The target is an HTH marR-type domain-containing protein.

Target sequence: MKPIKPFAYIRFLKYLNNLNRINPGKKIDVTEEQLLNKIILTASQGESLLVGDLISFSEIGSQATLHGRIKNLVAMGYVKLNEDKSDGRKKFVTPTAKAIKKYEHLSSCLEKSLRSS

Starting minibinder sequence: SFRRFLKEQAKKADGFPPEDNQILMAVFHYIAWYLVPDDDEPVDPEQDRILREAVALAAQDPAVARQLIEALEKNAGDSDKVREIIKEIVAQ

Here is the predicted structure of the unmutated complex.
């Protein structure tokens, strides 16, 4: 079988595989990754994200499942929950410095993957 | 800062074969993420020197980067043991 030519995205996957080889912590699952992506994207726009709105994103899971996955992201240190000043039942979700550093490193890997050798 | 140092060293390794560069970036990530203190934490000068030397050596020689990732793969999660192994590799 002829091997697939390693275009940029394949090279990016290889960066990710090497990160996984040495990751001492529990890996975030696909659902947690999708939630973290949404949280990062919202924060990059300078917008606030309510937990209630995030778990209503039904395309990636039930509200109960998504709520549990948000708790996992908090426990792993990727996000923080902040109470609304006017309503303590409403909570905002924001990325931590840990999450931002993760995405900065991924961006560096992506940039290197775009350079052909 | 350590972050700036890492970026400078990564550029020096731009000539590595792609597979070796992929290894180096993973090693740099681990060091920055698990071994370098946050900006508001005290810096141990001896550990800082050892980590910077390891980064510089790995960026100059793919064999060092490969040695580091193999050691990290076996010992990830035990940062004290990882620090001792890095110290040994740097001393070679």
């Amino acid at each position: 079988m002829k091997p697939i030519k390693p275009f940029a995205y394949i090279r990016f996957l290889k960066y990710l595989n090497n990160l996984n080889r040495i990751n001492p912590g529990k890996k975030i699952d696909v659902t947690e990754e999708q939630l973290l992506n949404k949280i990062i994207l919202t924060a990059s726009q300078g917008e606030s994200l309510l937990v209630g709105d995030l778990i209503s994103f039904s395309e990636i899971g039930s509200q109960a499942t998504l709520h549990g996955r948000i708790k996992n992201l908090v426990a792993m240190g990727y996000v923080k929950l902040n109470e609304d000043k006017s309503d303590g039942r409403k909570k905002f979700v924001t990325p931590t410095a840990k999450a931002i550093k993760k995405y900065e490193h991924l961006s560096s890997c992506l940039e290197k993957s775009l350079r052909s050798s | 800062s350590f972050r700036r140092f890492l970026k400078e060293q990564a550029k020096k390794a731009d000539g590595f074969p792609p597979e070796d560069n992929q290894i180096l970036m993973a090693v740099f990530h681990y060091i920055a993420w698990y071994l370098v203190p946050d900006d508001d934490e005290p810096v141990d000068p001896e550990q800082d020197r050892i980590l910077r030397e390891a980064v510089a050596l790995a960026a100059q020689d793919p064999a060092v980067a490969r040695q580091l990732i193999e050691a990290l793969e076996k010992n990830a999660g035990d940062s004290d043991k990882v620090r001792e192994i890095i110290k040994e590799i740097v001393a070679q």

Every structure and outcome described here comes from computation, not from experiment.

## Mutant 1

Problem: Would the binder swaps A26L and L72V together help or hurt the predicted interaction with the target?

Solution: Hurt, and badly, so the starting design remains the reference, the best design so far. Binder Ala26, in helix 2, sits against target Asn18 and Leu19, while binder Leu72, in helix 4, meets target Ile22. The mutant has no reliable bound arrangement, and neither swap can be blamed alone.

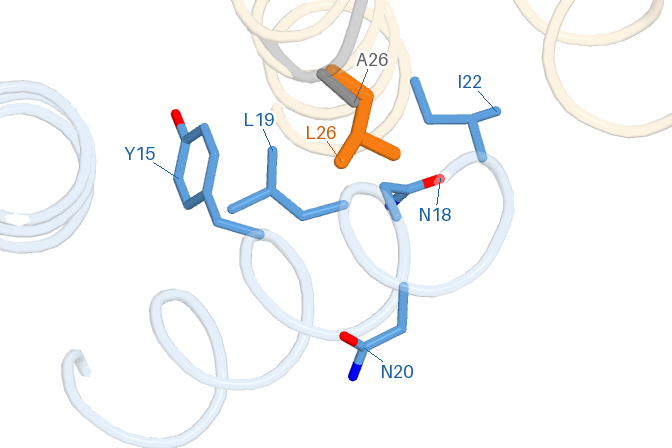
A26L laid onto the reference pose, with the old side chain gray, the new one orange, and target residues including Asn18 and Leu19 blue. These views use one predicted model apiece and draw its polar contacts as dashes; the text goes by what most predictions agree on, which may be fewer bonds.

## Mutant 2

Problem: Is the A76G mutant predicted to be an improvement on the reference?

Solution: No, a step backward. Ala76 lies in a binder loop and rests on target Pro24. Glycine removes its methyl group and frees the backbone, and in this design the binder can no longer be placed with confidence.

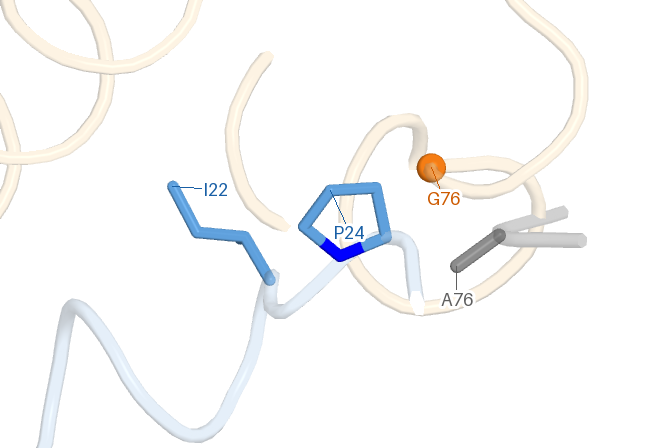
A76G beside target Ile22 and Pro24.

## Mutant 3

Problem: Only mutants with better predicted binding make the cut. Does W33V qualify?

Solution: It qualifies; predicted binding goes up, and W33V joins the reference. In helix 2, binder Trp33 spans target Tyr78, Lys98, Lys101 and Lys102, whereas valine reaches only Lys98 and Lys101. Nearby, binder His29 gains target Lys102, and binder Ala32 gains a backbone hydrogen bond with target Lys101. Binder Tyr34 trades its hydrogen bond to target Asn23 for contact with Lys98. The smaller side chain may let its neighbours settle closer.

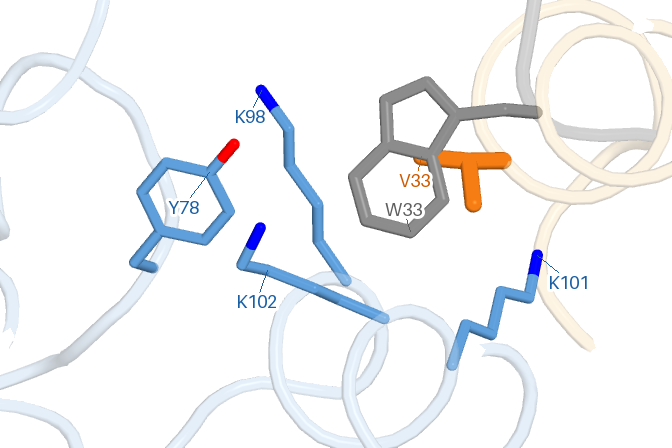
W33V among target Tyr78, Lys98, Lys101 and Lys102.

## Mutant 4

Problem: Would M25E help or hurt modelled binding?

Solution: Hurt. Binder Met25, in helix 2, lies across target Tyr15, His105, Ser108, Cys109 and Lys112. Glutamate gives up Ser108 and Cys109. It forms a salt bridge with target Lys112, but binder Asp14 and Ala10 lose their links to that lysine. A charged group seems a poor replacement for methionine's long, nonpolar reach.

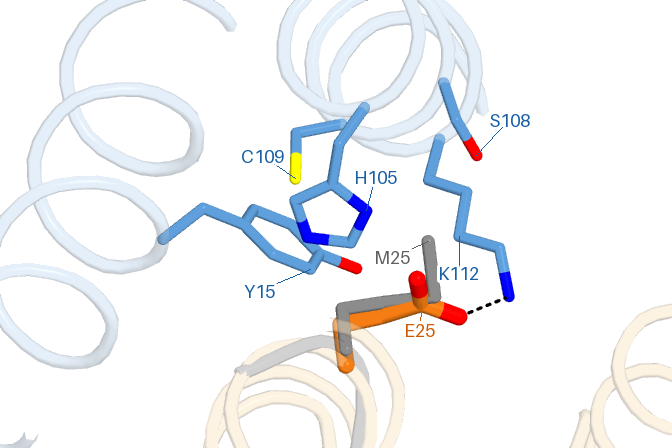
M25E with target Tyr15, His105, Ser108, Cys109 and Lys112.

## Mutant 5

Problem: Is Y30W expected to improve on the reference?

Solution: No, it falls behind. Binder Tyr30, in helix 2, leans on Ile22 and Pro24 in a target loop. Tryptophan keeps both and adds a hydrogen bond to the backbone of Ile22, so the contacts do not explain the decline.

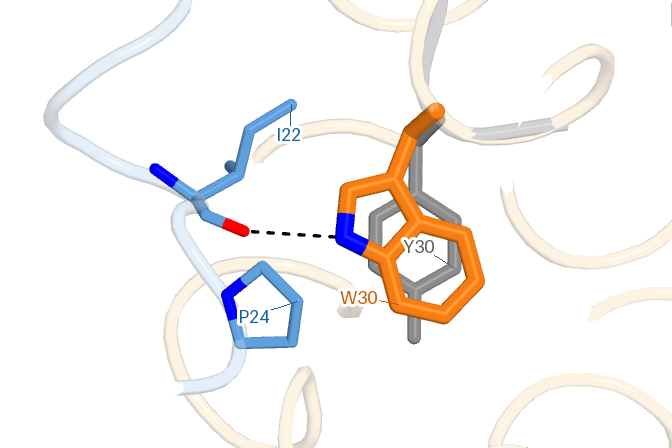
Y30W next to target Ile22 and Pro24.

## Mutant 6

Problem: If the budget covers only predicted gains in binding, does I69Y qualify?

Solution: It doesn't; predicted binding is about flat, and the reference keeps Ile69. This helix 4 residue touches target Arg21 and Ile22. Tyrosine retains both and also reaches target Asn18, with a hydrogen bond. Elsewhere, binder Asn21 gains target Tyr15 and binder Tyr34 bonds to target Asn23, while binder His29 loses target Lys102. The extra contacts bring no clear benefit.

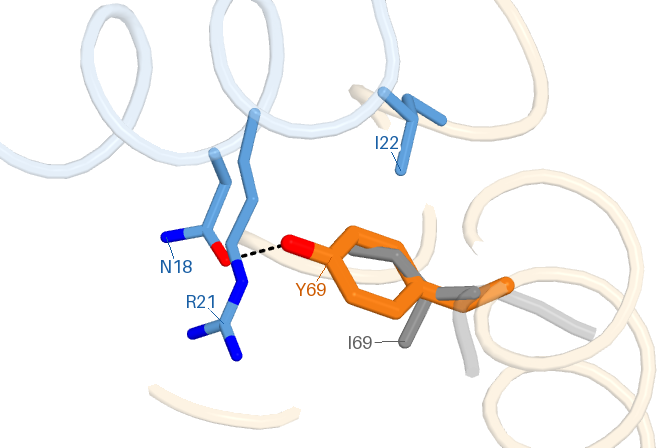
I69Y near target Asn18, Arg21 and Ile22.

## Mutant 7

Problem: Would A26S help or hurt the computed interaction?

Solution: Hurt, by a wide margin. The methyl group of binder Ala26 tucks against target Asn18 and Leu19, and with serine no dependable complex emerges. Serine adds only a hydroxyl, which suggests that this spot has little spare room, or no partner for a buried polar group.

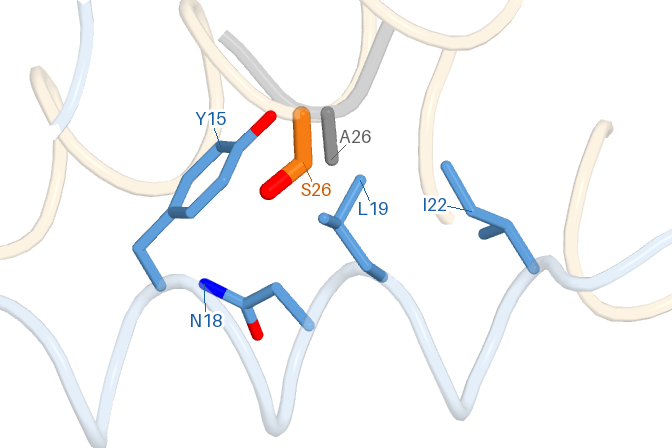
A26S facing target Tyr15, Asn18, Leu19 and Ile22.

## Mutant 8

Problem: Does the prediction put A26H ahead of the reference?

Solution: No, far behind. Histidine brings a polar ring to the place where binder Ala26 meets target Asn18 and Leu19, and the binder's position becomes uncertain. The ring plausibly keeps helix 2 from lying close to the target helix.

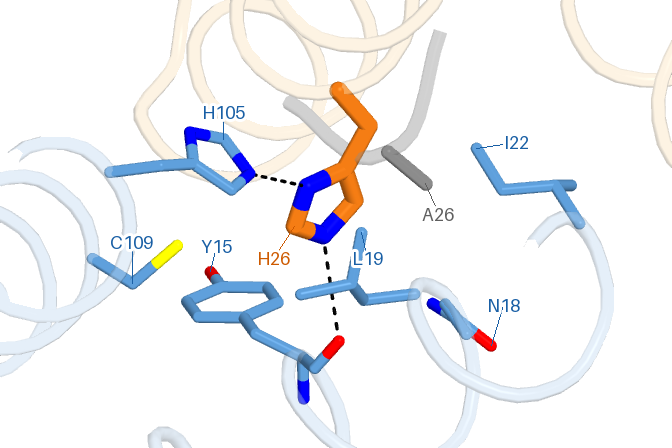
A26H with target Tyr15, Asn18, Leu19, Ile22, His105 and Cys109.

## Mutant 9

Problem: A mutant must raise predicted binding to be kept. Does E73Y qualify?

Solution: It doesn't; predicted binding drops sharply. Binder Glu73, in helix 4, lies along target Arg21 and forms a salt bridge with it. The tyrosine mutant has no trustworthy placement, perhaps because a neutral ring cannot supply that charge pairing.

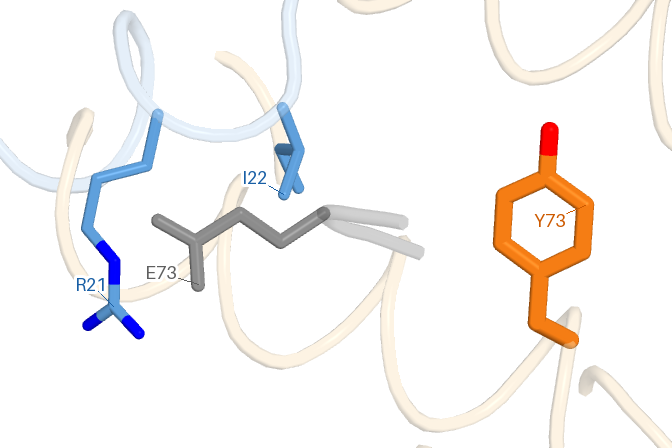
E73Y laid onto the reference pose, beside target Arg21 and Ile22.

## Mutant 10

Problem: With W33V in the reference, would A76G help or hurt predicted binding?

Solution: Help, and A76G is carried forward. Binder Ala76 here rests on target Ile22 and Pro24, while glycine only grazes that loop. However, binder Gly77 now forms a hydrogen bond with target Asn23, backbone to backbone, possibly because the binder loop bends more freely. Binder Gln22 also gains target Asn18, and binder Pro37 a backbone hydrogen bond with target Lys101. The same swap is a setback in mutant 2, which lacks W33V, so its effect depends on the rest of the design.

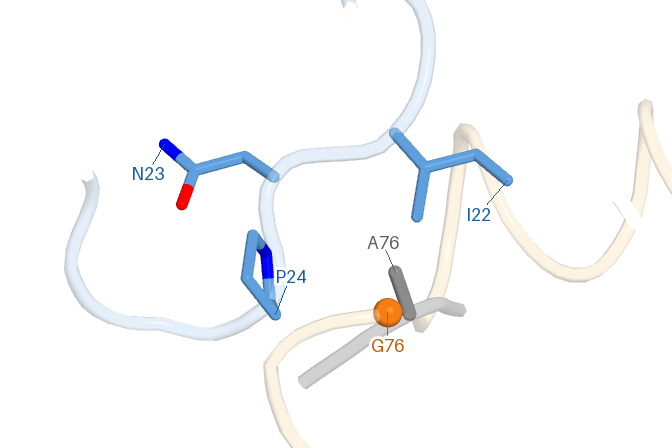
A76G alongside target Ile22, Asn23 and Pro24.

## Mutant 11

Problem: Is M25S predicted to be an improvement on the reference?

Solution: No, a step down. Serine at binder position 25 still touches target Tyr15 and hydrogen bonds to His105, but lacks methionine's contacts with Ser108, Cys109 and Lys112. Binder Ala10, Asp14 and Asn21 also lose their polar links to target Lys112. As with M25E, the likely cost is poorer nonpolar filling and a disturbed network around that lysine.

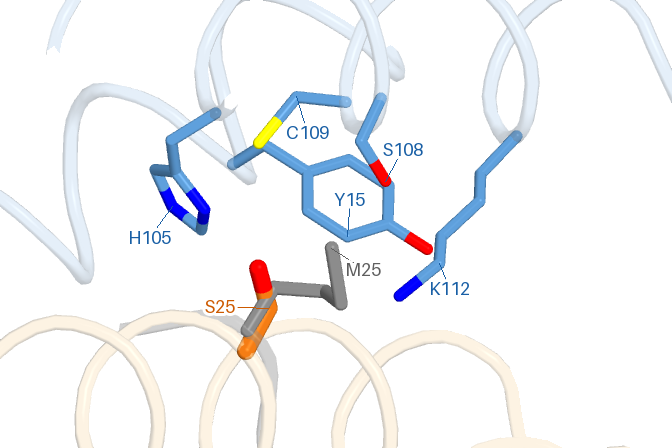
M25S among target Tyr15, His105, Ser108, Cys109 and Lys112.

## Mutant 12

Problem: Only a computed gain in binding will do. Does Y30I qualify?

Solution: It doesn't; computed binding falls steeply. Binder Tyr30 covers target Ile22 and Pro24, whereas the isoleucine mutant cannot be positioned reliably. Since tryptophan costs less, this target loop may prefer an aromatic face, with tyrosine the best fit of the three.

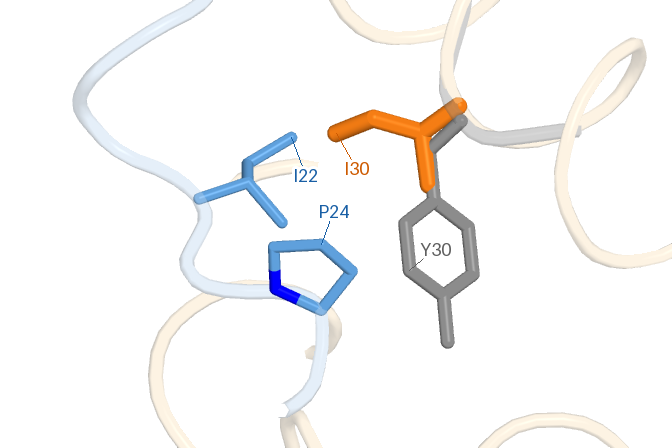
Y30I laid onto the reference pose, near target Ile22 and Pro24.

## Mutant 13

Problem: Would A26I help or hurt the modelled interaction?

Solution: Hurt, severely. With isoleucine replacing binder Ala26 against target Asn18 and Leu19, no convincing complex is predicted. A nonpolar side chain thus fares badly, as serine and histidine do, pointing to size as the shared difficulty.

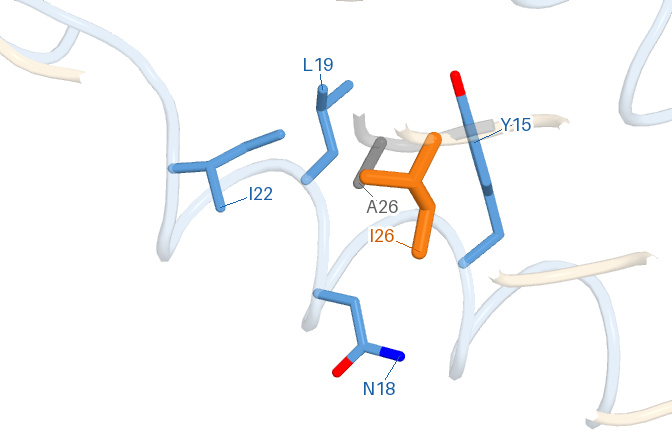
A26I opposite target Tyr15, Asn18, Leu19 and Ile22.

## Mutant 14

Problem: Is E73N expected to outperform the reference?

Solution: No, it is a long step backward. Asparagine is polar, but it is shorter than binder Glu73 and lacks the charge that pairs with target Arg21. The bound arrangement is again uncertain. Taken with E73Y, this suggests that the salt bridge matters and that polarity alone is not enough.

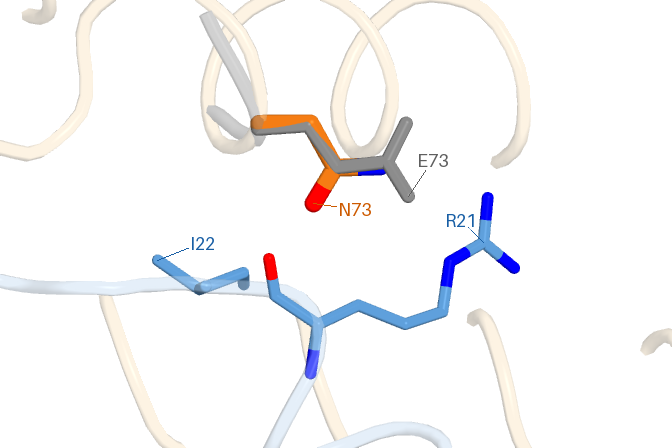
E73N laid onto the reference pose, with target Arg21 and Ile22.

## Mutant 15

Problem: The bar is stronger predicted binding. Do N21Q and A26D together clear it?

Solution: They don't; predicted binding goes far down. In the reference, binder Asn21, in helix 2, hydrogen bonds to target Lys112, and binder Ala26 meets target Asn18 and Leu19. The mutant yields no reliable contacts to compare. Aspartate is the likelier culprit, given the other swaps at position 26, but this pair does not isolate it.

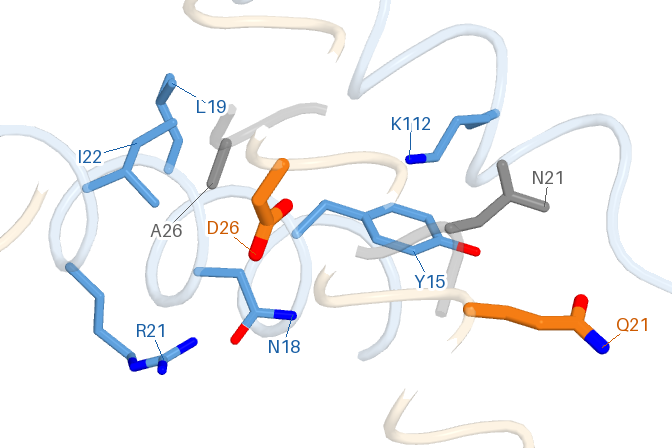
A26D and N21Q with target residues including Asn18, Leu19 and Lys112.

## Mutant 16

Problem: Would Q22N help or hurt predicted binding?

Solution: Hurt. Binder Gln22, in helix 2, contacts target Lys14, Tyr15 and Asn18, and the shorter asparagine keeps those partners. The only loss is a distant backbone hydrogen bond between binder Ala32 and target Lys101, so the local contacts offer no clear explanation.

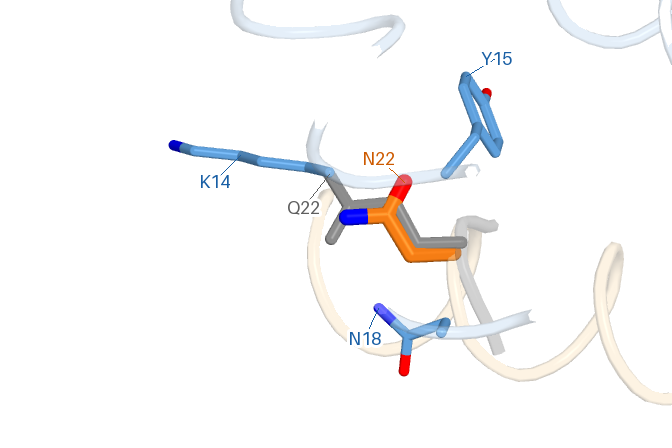
Q22N beside target Lys14, Tyr15 and Asn18.

## Mutant 17

Problem: Is the mutant with F28N and A32Y predicted to improve on the reference?

Solution: Yes, an improvement, and both helix 2 swaps enter the reference. Binder Phe28 only skims target His105, whereas asparagine sits against it. Binder Ala32 has a backbone hydrogen bond with target Lys101; tyrosine instead lies along that lysine and hydrogen bonds to target Glu104, a setting that seems suited to a ring tipped with a hydroxyl.

In helix 1, binder Lys7 gains a salt bridge with target Glu111, and binder Lys11 meets target Arg115. Binder Met25 loses its backbone hydrogen bond with target His105. Neither swap is tested alone, so the credit belongs to the pair.

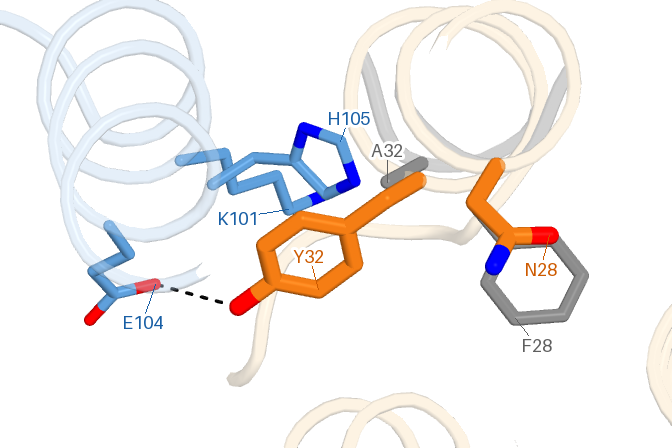
A32Y and F28N near target Lys101, Glu104 and His105.

## Mutant 18

Problem: If only a rise in modelled binding counts, does L72I qualify?

Solution: It doesn't; modelled binding is roughly level, and binder Leu72 stays. Both side chains are nonpolar, equal in size and in contact with target Ile22. Shifts elsewhere may cancel out: for example, binder His29 gains target Ile22 as binder Ile69 loses it, and a backbone hydrogen bond with target Lys101 passes from binder Pro37 to Tyr32.

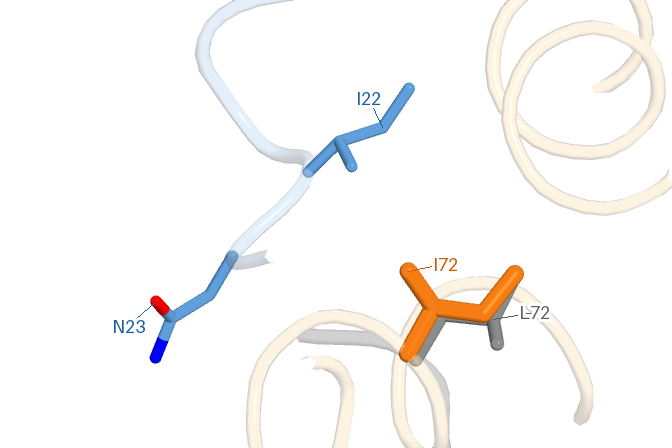
L72I next to target Ile22 and Asn23.

## Mutant 19

Problem: Would I69M with E73W help or hurt the predicted interaction?

Solution: Hurt, greatly. Methionine preserves the contacts of binder Ile69 with target Arg21 and Ile22. Tryptophan merely brushes those residues, and the salt bridge from binder Glu73 is gone. Binder Lys11, Asn21 and Asn28 also lose packing against the target. The missing charge fits the other swaps at position 73, though a contribution from I69M cannot be excluded.

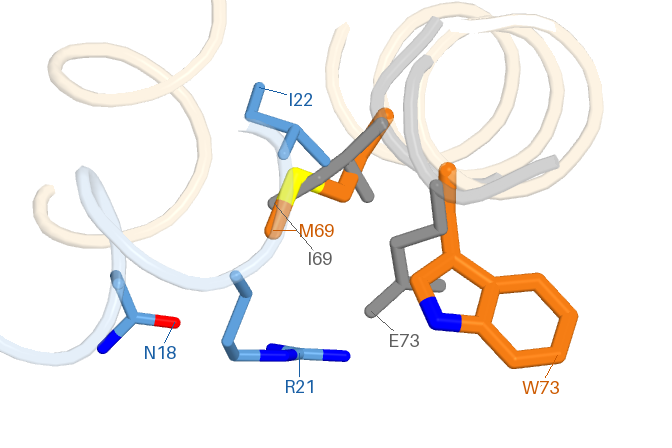
I69M and E73W with target Asn18, Arg21 and Ile22.

## The resulting design

The best design overall is mutant 17, which carries F28N, A32Y, W33V and A76G. Its predicted binding is far better than that of the starting design, and its interface is modelled with confidence.

Final sequence: SFRRFLKEQAKKADGFPPEDNQILMAVNHYIYVYLVPDDDEPVDPEQDRILREAVALAAQDPAVARQLIEALEKNGGDSDKVREIIKEIVAQ

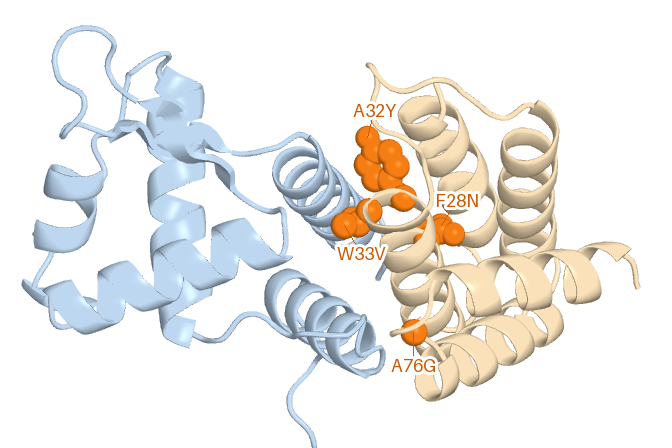
The whole final complex, with the target pale blue, the binder pale orange, and the side chains that differ from the start as orange spheres.

## What this target wants from a binder

The predictions favor an interface built around binder helix 2. Position 26 does best as alanine against target Asn18 and Leu19, and every larger residue tried, even serine, comes with a heavy loss. Position 25 favors long, nonpolar methionine over a charged or short polar residue. Position 30 favors tyrosine against target Ile22 and Pro24, with tryptophan worse and isoleucine much worse, and position 22 favors glutamine over asparagine.

Further along that helix, the predictions prefer compact Val33 to tryptophan beside the target's lysines, and they favor binder Asn28 and Tyr32 as a pair facing target Lys101, Glu104 and His105. Glycine at binder loop position 76 is favored with Val33 present, but not in the starting design.

In helix 4, the predictions favor negatively charged Glu73 opposite target Arg21, while positions 69 and 72 tolerate tyrosine and isoleucine, respectively, without clear gain. Above all, they argue against enlarging binder Ala26, removing the ring at position 30 or neutralizing position 73.